Our target is an HTH marR-type domain-containing protein from Actinomycetes: MGERNKHEAGDHQDPTGDEAGVRELAQAADRLFYAMRRSRAATVGRSGAGLSMAQLTLLEPLSEDAGGDGLPVGKLAAVAEVSVPTATRMLKQLEAAGMVTRQRSPHDDRQVLVRLTADGADRLAAMRTELRARQSEALAHFTPLERRELAAQLQRLAGVIGDTVPRPGGRQTGQR

Our starting design is a minibinder of 80 residues: SHFEDLIKQAQSTLSKMSPKIRKKVLSKFEDIHKADLESLGKAFLDFRKFLRSVDDENVTEILGFAQQLFFRVFLEKASQ

A model of the two together, with the target as the first chain:
């Protein structure tokens, strides 16, 4: 049942083994996306912290803002691919949970900056440690060489796909 | 079909969204599904832009399904 219809022989550029290889890759990618969604759902349900994956995605840039003054809500919204009102509502929930603080920028009264609390940073680090442990368990099925080869191929694939679609969450050029 | 299976997987998330938003989300999935390679990027960018305009936290999970569909359509069309 994986055979393409007979009409393809006349219009295809080259019906080599590439069709079967592309189909296998597409099916593998579907299985990967499905597994990742299930893993995310299980993590949210198991964490006990009450944090959704959307909330975790929203917090990710703050873990890299070490020693900084915090990040504006608009930047967090852009990285998380949500509207500013949605990000604001989620950040209010996170503030109520003790994960972040929100303060007006000392340099721009109209800008609200978001920082991780000490407890928020600790809880986020603990969740990252758990995720890394799961990754380490999964990666135990691969040798170090296999991991490097997989990473290289995924990076190449990401580059090819990226040429089709601008990258999410921000500007590539930096000047807009 | 793969599209139908993907929509089935998305149903639990879609059911949490308002009917108006859900209808538009489904229309955007169709746009990606029916795109050729030349229009696929625009269909995805339009979908992402729409989701960023929606005040609904479920858009994050919907974006994940949209990325999956985009990837599948890209691979299928690039082989033609």
């Amino acid at each position: 049942m994986g055979e393409r219809n007979k009409h393809e022989a006349g219009d295809h550029q080259d019906p080599t083994g590439d069709e079967a290889g592309v189909r296998e890759l597409a099916q593998a990618a579907d299985r990967l996306f499905y597994a990742m969604r299930r893993s995310r759902a299980a993590t949210v349900g198991r964490s006990g912290a009450g944090l959704s994956m959307a909330q975790l995605t929203l917090l990710e840039p703050l873990s890299e803002d070490a020693g900084g003054d915090g990040l504006p809500v608009g930047k967090l919204a852009a990285v998380a691919e949500v509207s500013v009102p949605t990000a604001t509502r989620m950040l209010k929930q996170l503030e109520a949970a003790g994960m972040v603080t929100r303060q007006r920028s000392p340099h721009d009264d109209r800008q609200v900056l978001v920082r991780l609390t000490a407890d928020g940073a600790d809880r986020l680090a603990a969740m990252r440690t758990e995720l890394r442990a799961r990754q380490s368990e999964a990666l135990a099925h691969f040798t170090p060489l296999e991991r490097r080869e997989l990473a290289a191929q995924l990076q190449r694939l990401a580059g090819v796909i990226g040429d089709t679609v601008p990258r999410p969450g921000g500007r590539q050029t930096g000047q807009r | 079909s793969h599209f139908e299976d993907l929509i089935k997987q998305a149903q639990s998330t879609l059911s949490k969204m308002s009917p108006k938003i859900r209808k538009k989300v489904l229309s955007k999935f169709e746009d990606i599904h029916k795109a050729d390679l030349e229009s696929l990027g625009k269909a995805f960018l339009d979908f992402r832009k729409f989701l960023r305009s929606v005040d609904d936290e479920n858009v994050t999970e919907i974006l994940g399904f949209a990325q999956q569909l985009f990837f599948r359509v890209f691979l299928e069309k690039a082989s033609q």

The site on the target is mostly helical. One stretch presents Ala29, Asp30, Phe33, Tyr34 and Arg37. Another region brings together Met53, Ala54 and Thr57, the loop from Glu81 to Ser83, and Thr86, Arg89 and Met90. Toward the end of the chain lies a largely nonpolar patch, from Leu157 to Pro166. Every structure and binding outcome here comes from computation, with nothing measured in the lab.

Each round makes a swap or two in the best design so far, the current lead. We begin with a design that has no reliable placement on the target.

Round one changes the binder's tail, glutamine 80 to asparagine. For binding to the target, this swap is predicted to be neutral. The amide side chain gets shorter, neither version settles into a defined position, and we keep the starting design.

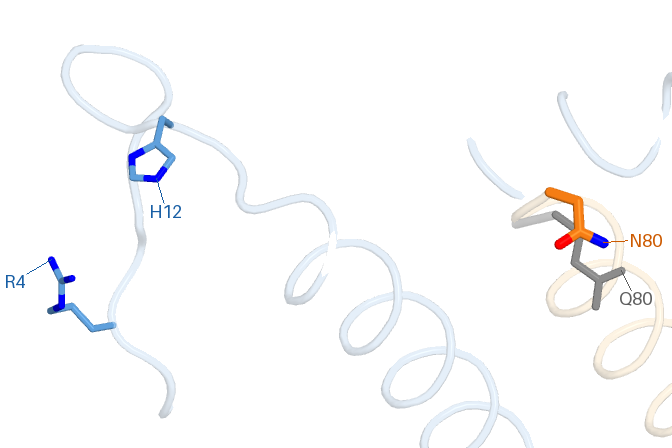
Glutamine 80 to asparagine, with the old side chain in gray, the new one in orange, and target residues Arg4 and His12 in blue. In every panel, a dashed line is a polar contact in that particular model; only those that persist from model to model count as bonds in the text.

Round two, valine 54 to serine: no real change in predicted binding. A binder loop trades a nonpolar branch for a small hydroxyl, but the placement stays uncertain, and so valine remains.

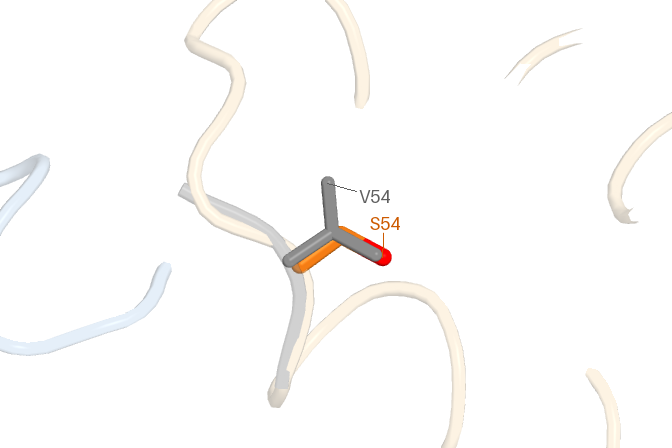
Valine 54 to serine, with no target residue near enough to be drawn.

In round three, the changes are aspartate 56 to serine and glutamate 57 to leucine. The expected effect on the binder's hold: looser. The pair removes negative charge where that loop enters the binder's fourth helix. Without trustworthy contacts, we can't explain the loss or assign it to either swap.

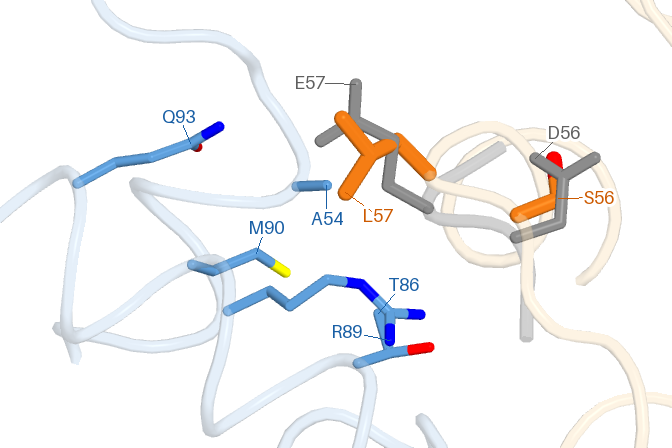
Aspartate 56 to serine and glutamate 57 to leucine, with target residues Ala54, Thr86, Arg89, Met90 and Gln93.

Round four pairs arginine 48 to threonine, in the binder's third helix, with glutamine 68 to glutamate, in its fourth. For predicted binding, the pair is detrimental. Both swaps make the binder more negative, but we have no dependable complex to tell us whether that is the cause.

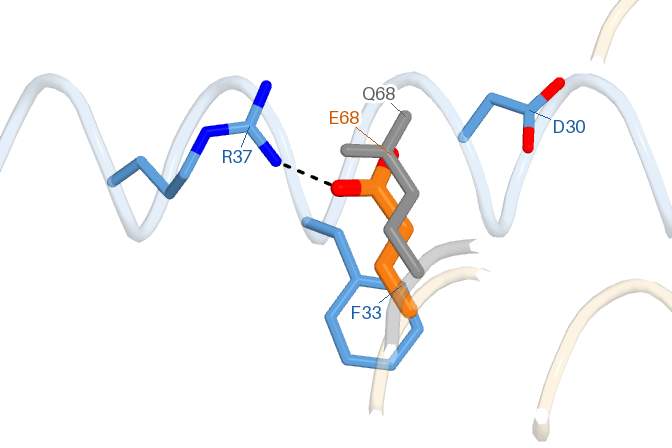
Glutamine 68 to glutamate, with target residues Asp30, Phe33 and Arg37.

Round five, histidine 2 to tyrosine: computed binding is about the same. A larger ring at the start of the first helix leaves the placement unresolved, and we don't keep it.

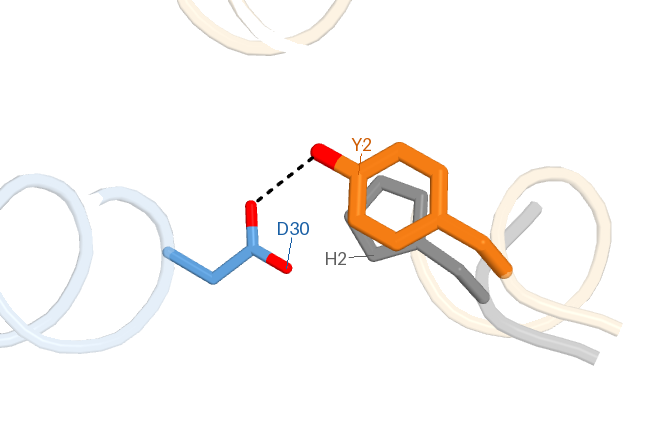
Histidine 2 to tyrosine, with the target's Asp30.

In round six, the change is arginine 52 to leucine. The modelled hold on the target: looser. The third helix gives up a long, positive side chain for a nonpolar one, again with no reliable contacts to explain the result. The starting design is still the current lead.

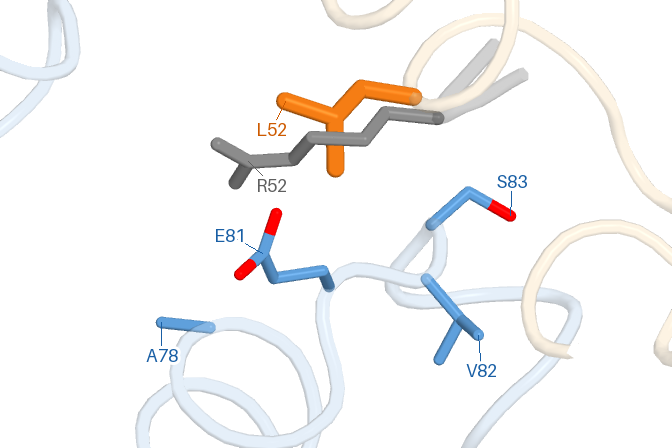
Arginine 52 to leucine, with target residues Ala78, Glu81, Val82 and Ser83.

Round seven takes glutamine 68 to histidine. For predicted binding, this is strongly beneficial. We now have a well-defined complex, in which His68, on the binder's fourth helix, rests against the target's Ala29 and Phe33 and hydrogen bonds to Asp30. Histidine offers a flat ring and a hydrogen bond donor together, which plausibly suits a spot where nonpolar surface adjoins an acid. Glutamine can donate too, but has no ring. This design becomes the current lead.

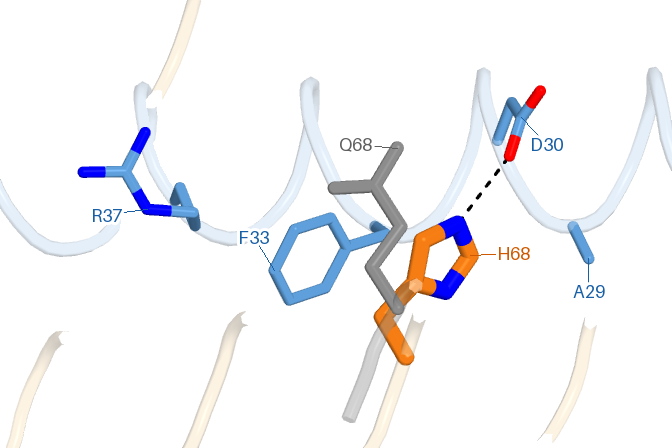
Glutamine 68 to histidine, with target residues Ala29, Asp30, Phe33 and Arg37.

Round eight, leucine 6 to phenylalanine: a worse binder, by prediction. From the first helix, either side chain only grazes the target's Tyr34. The differences lie elsewhere: the binder's Phe65 leaves target Phe33, its Phe71 meets that ring, and its His68 trades target Ala29 for Tyr34. The extra bulk may disturb how the fourth helix sits. We keep leucine.

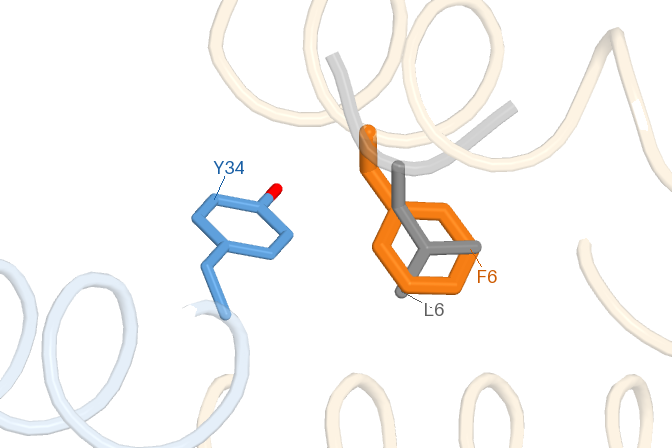
Leucine 6 to phenylalanine, beside the target's Tyr34.

In round nine, the change is glycine 64 to proline. The predicted hold: tighter. Glycine hardly reaches the target's Phe33, whereas proline lies against it, and the binder's Glu61 gains contact with target Met53. Proline often disrupts helices, but here, in the early part of the fourth helix, its ring seems to supply useful nonpolar surface, and it may also stiffen the backbone. Pro64 joins the current lead.

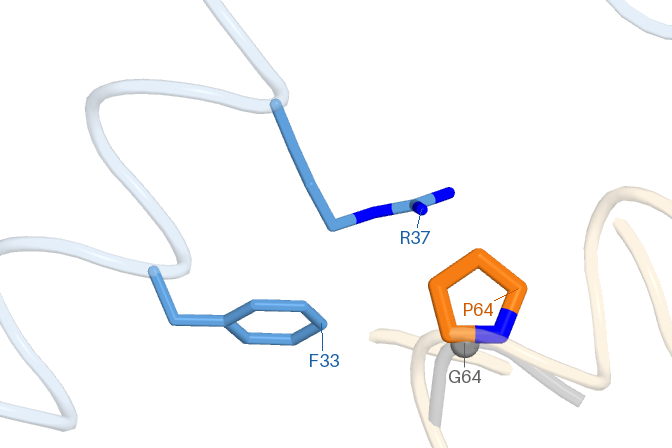
Glycine 64 to proline, with target residues Phe33 and Arg37.

Round ten moves next door, phenylalanine 65 to leucine. For modelled binding, the swap is detrimental. Phenylalanine touches both Phe33 and Arg37 on the target, while leucine reaches only Arg37. The binder's Pro64 also loses Phe33, and its Glu61 loses both Met53 and a salt bridge to Arg37. New contacts, including a hydrogen bond from binder Gln9 to Arg37, don't compensate. The aromatic ring probably helps seat this whole stretch, and it stays.

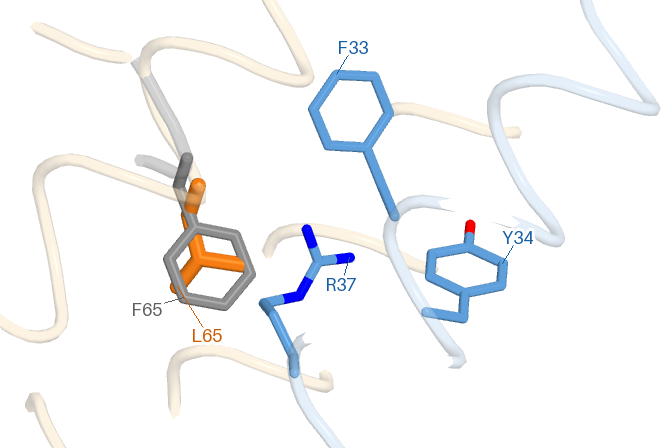
Phenylalanine 65 to leucine, with target residues Phe33, Tyr34 and Arg37.

Round eleven, histidine 68 to glutamate: a far worse binder in the prediction. Where histidine engages the target's Ala29, Asp30 and Phe33, glutamate leaves us with no credible placement at all. A likely reason is that we lose the ring and put a negative charge beside Asp30. Round four agrees, although glutamate arrives there with another swap.

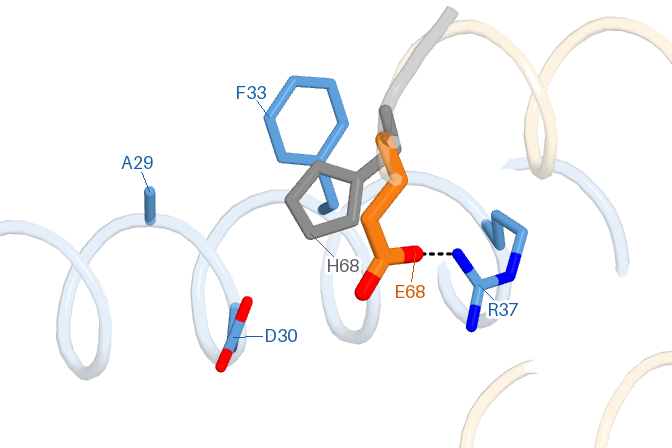
Histidine 68 to glutamate, with target residues Ala29, Asp30, Phe33 and Arg37.

In round twelve, the change is glutamate 61 to asparagine. The computed hold: much looser. Glu61, on the fourth helix, forms a salt bridge with the target's Arg37 and leans on Met53. The shorter, uncharged asparagine merely brushes Met53 and Ala54. Arg37 finds other partners on the binder, while the binder's Pro64 and Phe65 both come off target Phe33. This suggests that the charge pair helps keep the helix aligned, and glutamate stays.

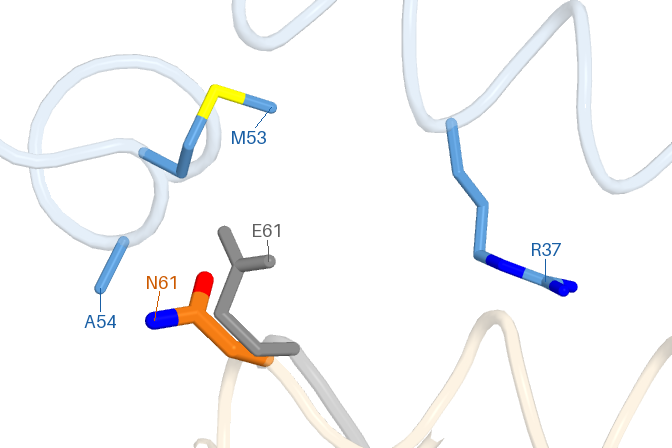
Glutamate 61 to asparagine, with target residues Arg37, Met53 and Ala54.

Round thirteen takes phenylalanine 70 to leucine. For binding, this is expected to be neutral. Phe70, further along the fourth helix, sits against the target's Ile161 and Val165, and leucine only skims Val165. The full reach of the ring appears dispensable, but with no clear gain, the current lead keeps it.

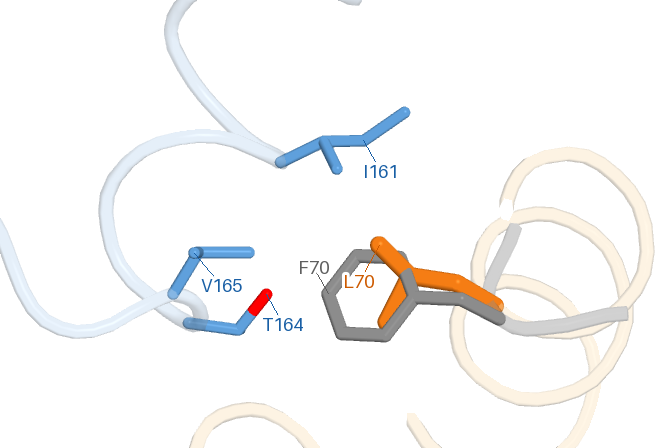
Phenylalanine 70 to leucine, with target residues Ile161, Thr164 and Val165.

Round fourteen, glutamine 9 to asparagine together with threonine 60 to isoleucine: a better binder, as predicted. In the first helix, position 9 touches the target's Tyr34 either way. In the fourth, Ile60 keeps threonine's contacts with target Ala54 and Thr57 and adds Val82 and Met90. A larger, fully nonpolar side chain fits those neighbours and is a tempting explanation, but neither swap is tested alone, so the credit belongs to the pair. Both enter the current lead.

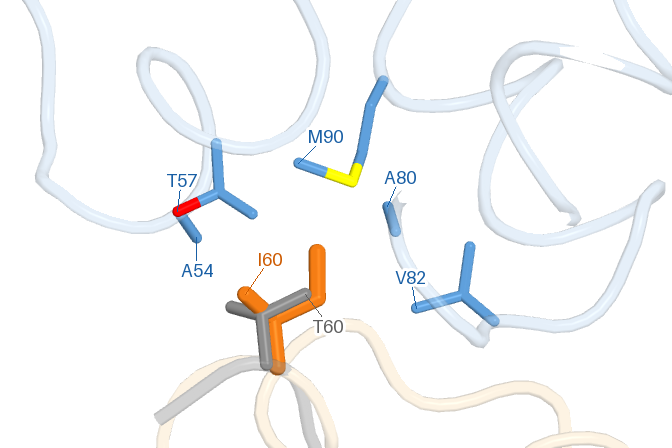
Threonine 60 to isoleucine, with target residues Ala54, Thr57, Ala80, Val82 and Met90.

In round fifteen, the change is histidine 68 to leucine. The expected hold: looser. Leucine keeps the target's Phe33 and picks up Tyr34, but loses Ala29 and cannot hydrogen bond to Asp30. The binder's His2 bonds to Asp30 instead, and its Leu45 slips off target Val165 and Pro166. Set beside glutamine and glutamate, this suggests that nonpolar contact is enough to place the binder, while histidine does better by adding a polar partner for Asp30.

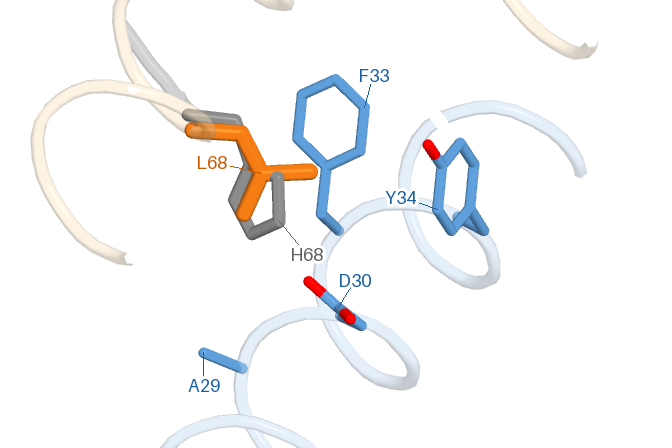
Histidine 68 to leucine, with target residues Ala29, Asp30, Phe33 and Tyr34.

Round sixteen takes phenylalanine 70 to histidine. For predicted binding, this is severely detrimental. Histidine gives up the target's Ile161 and Val165 and finds no lasting contact. The binder's Leu45 also leaves Val165 and Pro166, and its Pro64 leaves Phe33, though its His68 and Phe71 make new contacts. Since leucine is tolerated here, the likely problem is polarity against a nonpolar patch. Phenylalanine stays.

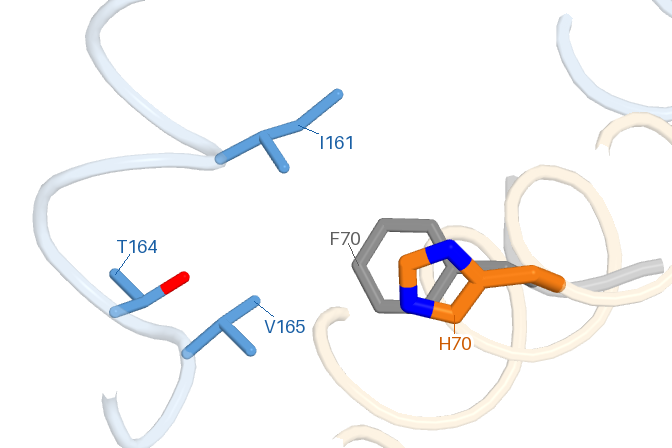
Phenylalanine 70 to histidine, with target residues Ile161, Thr164 and Val165.

Round seventeen, valine 59 to threonine: essentially no change in modelled binding. Replacing a methyl with a hydroxyl on the fourth helix reduces contact with the target's Val82 to a light touch, and the binder's Leu45 again parts from Val165 and Pro166. Those contacts seem to be expendable at little cost. The current lead retains valine.

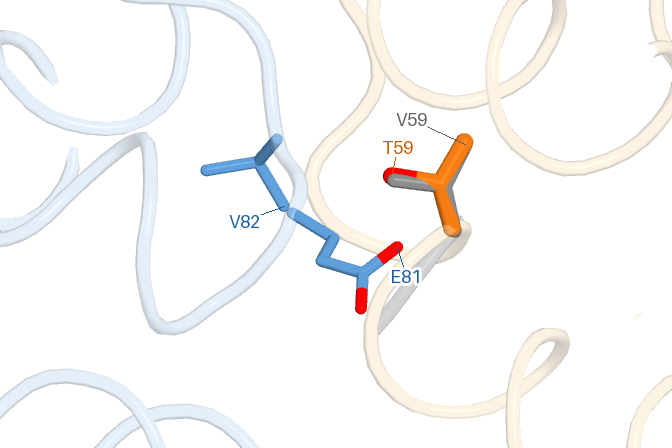
Valine 59 to threonine, with target residues Glu81 and Val82.

In round eighteen, the change is aspartate 56 to glutamate. The predicted hold: much looser. This loop residue keeps its charge and its backbone hydrogen bond to the target's Thr86. The binder's Asp55 gains a backbone hydrogen bond to target Arg89, and its Leu45 loses Pro166. These small shifts don't explain so large a drop. Aspartate often caps the start of a helix, a job glutamate does less well, but that is conjecture here. We keep aspartate.

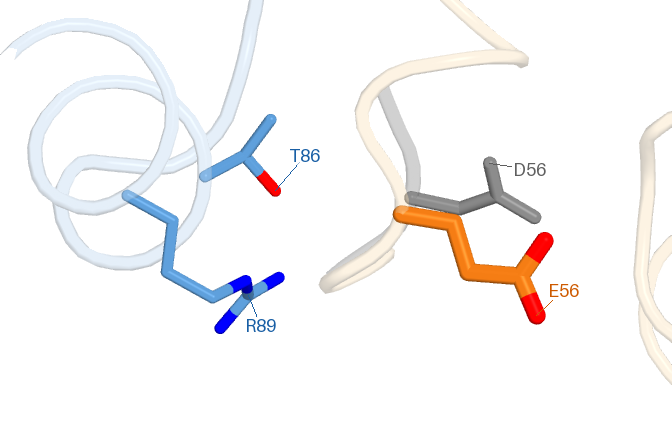
Aspartate 56 to glutamate, with target residues Thr86 and Arg89.

The best design overall is therefore the one from round fourteen, predicted to bind far better than the start, with a confidently modelled interface. It carries glutamine 9 to asparagine, threonine 60 to isoleucine, glycine 64 to proline and glutamine 68 to histidine.

Here is its sequence: SHFEDLIKNAQSTLSKMSPKIRKKVLSKFEDIHKADLESLGKAFLDFRKFLRSVDDENVIEILPFAQHLFFRVFLEKASQ

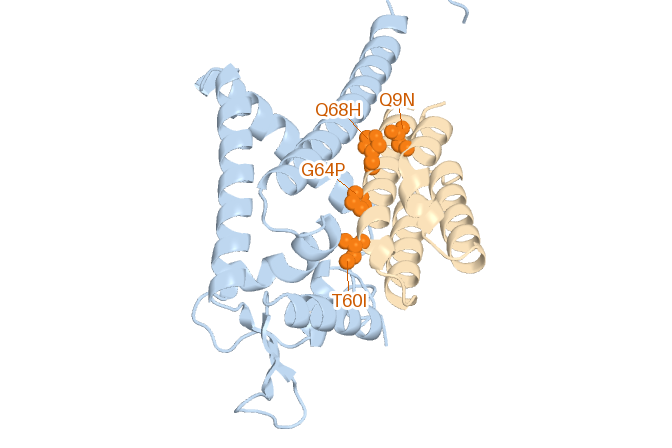
The whole final complex, with the target in pale blue, the binder in pale orange, and side chains that differ from the start as orange spheres.

So what does this target want? The predictions favor an interface carried by the binder's fourth helix. Around the target's Phe33, they favor proline at binder position 64, an aromatic ring at 65, and histidine at 68, which also hydrogen bonds to Asp30. They favor glutamate at 61, opposite target Arg37, and a nonpolar side chain at 70, facing Ile161 and Val165. Isoleucine at 60, reaching target Val82 and Met90, is favored in company with asparagine at 9.

Other contacts appear in the model without being tested by a swap in the placed complex. The binder's Phe71, Phe74 and Leu75 extend the nonpolar face, while salt bridges link its Arg48 and Arg52 to target Glu81, its Asp55 and Glu57 to Arg89, and its Arg72 to Asp30.

On the binder, the predictions argue against an acid or a purely nonpolar side chain at 68, a short neutral one at 61, a polar ring at 70, leucine at 52 or 65, and extra bulk at 6. They also favor leaving aspartate at 56, where even glutamate is costly.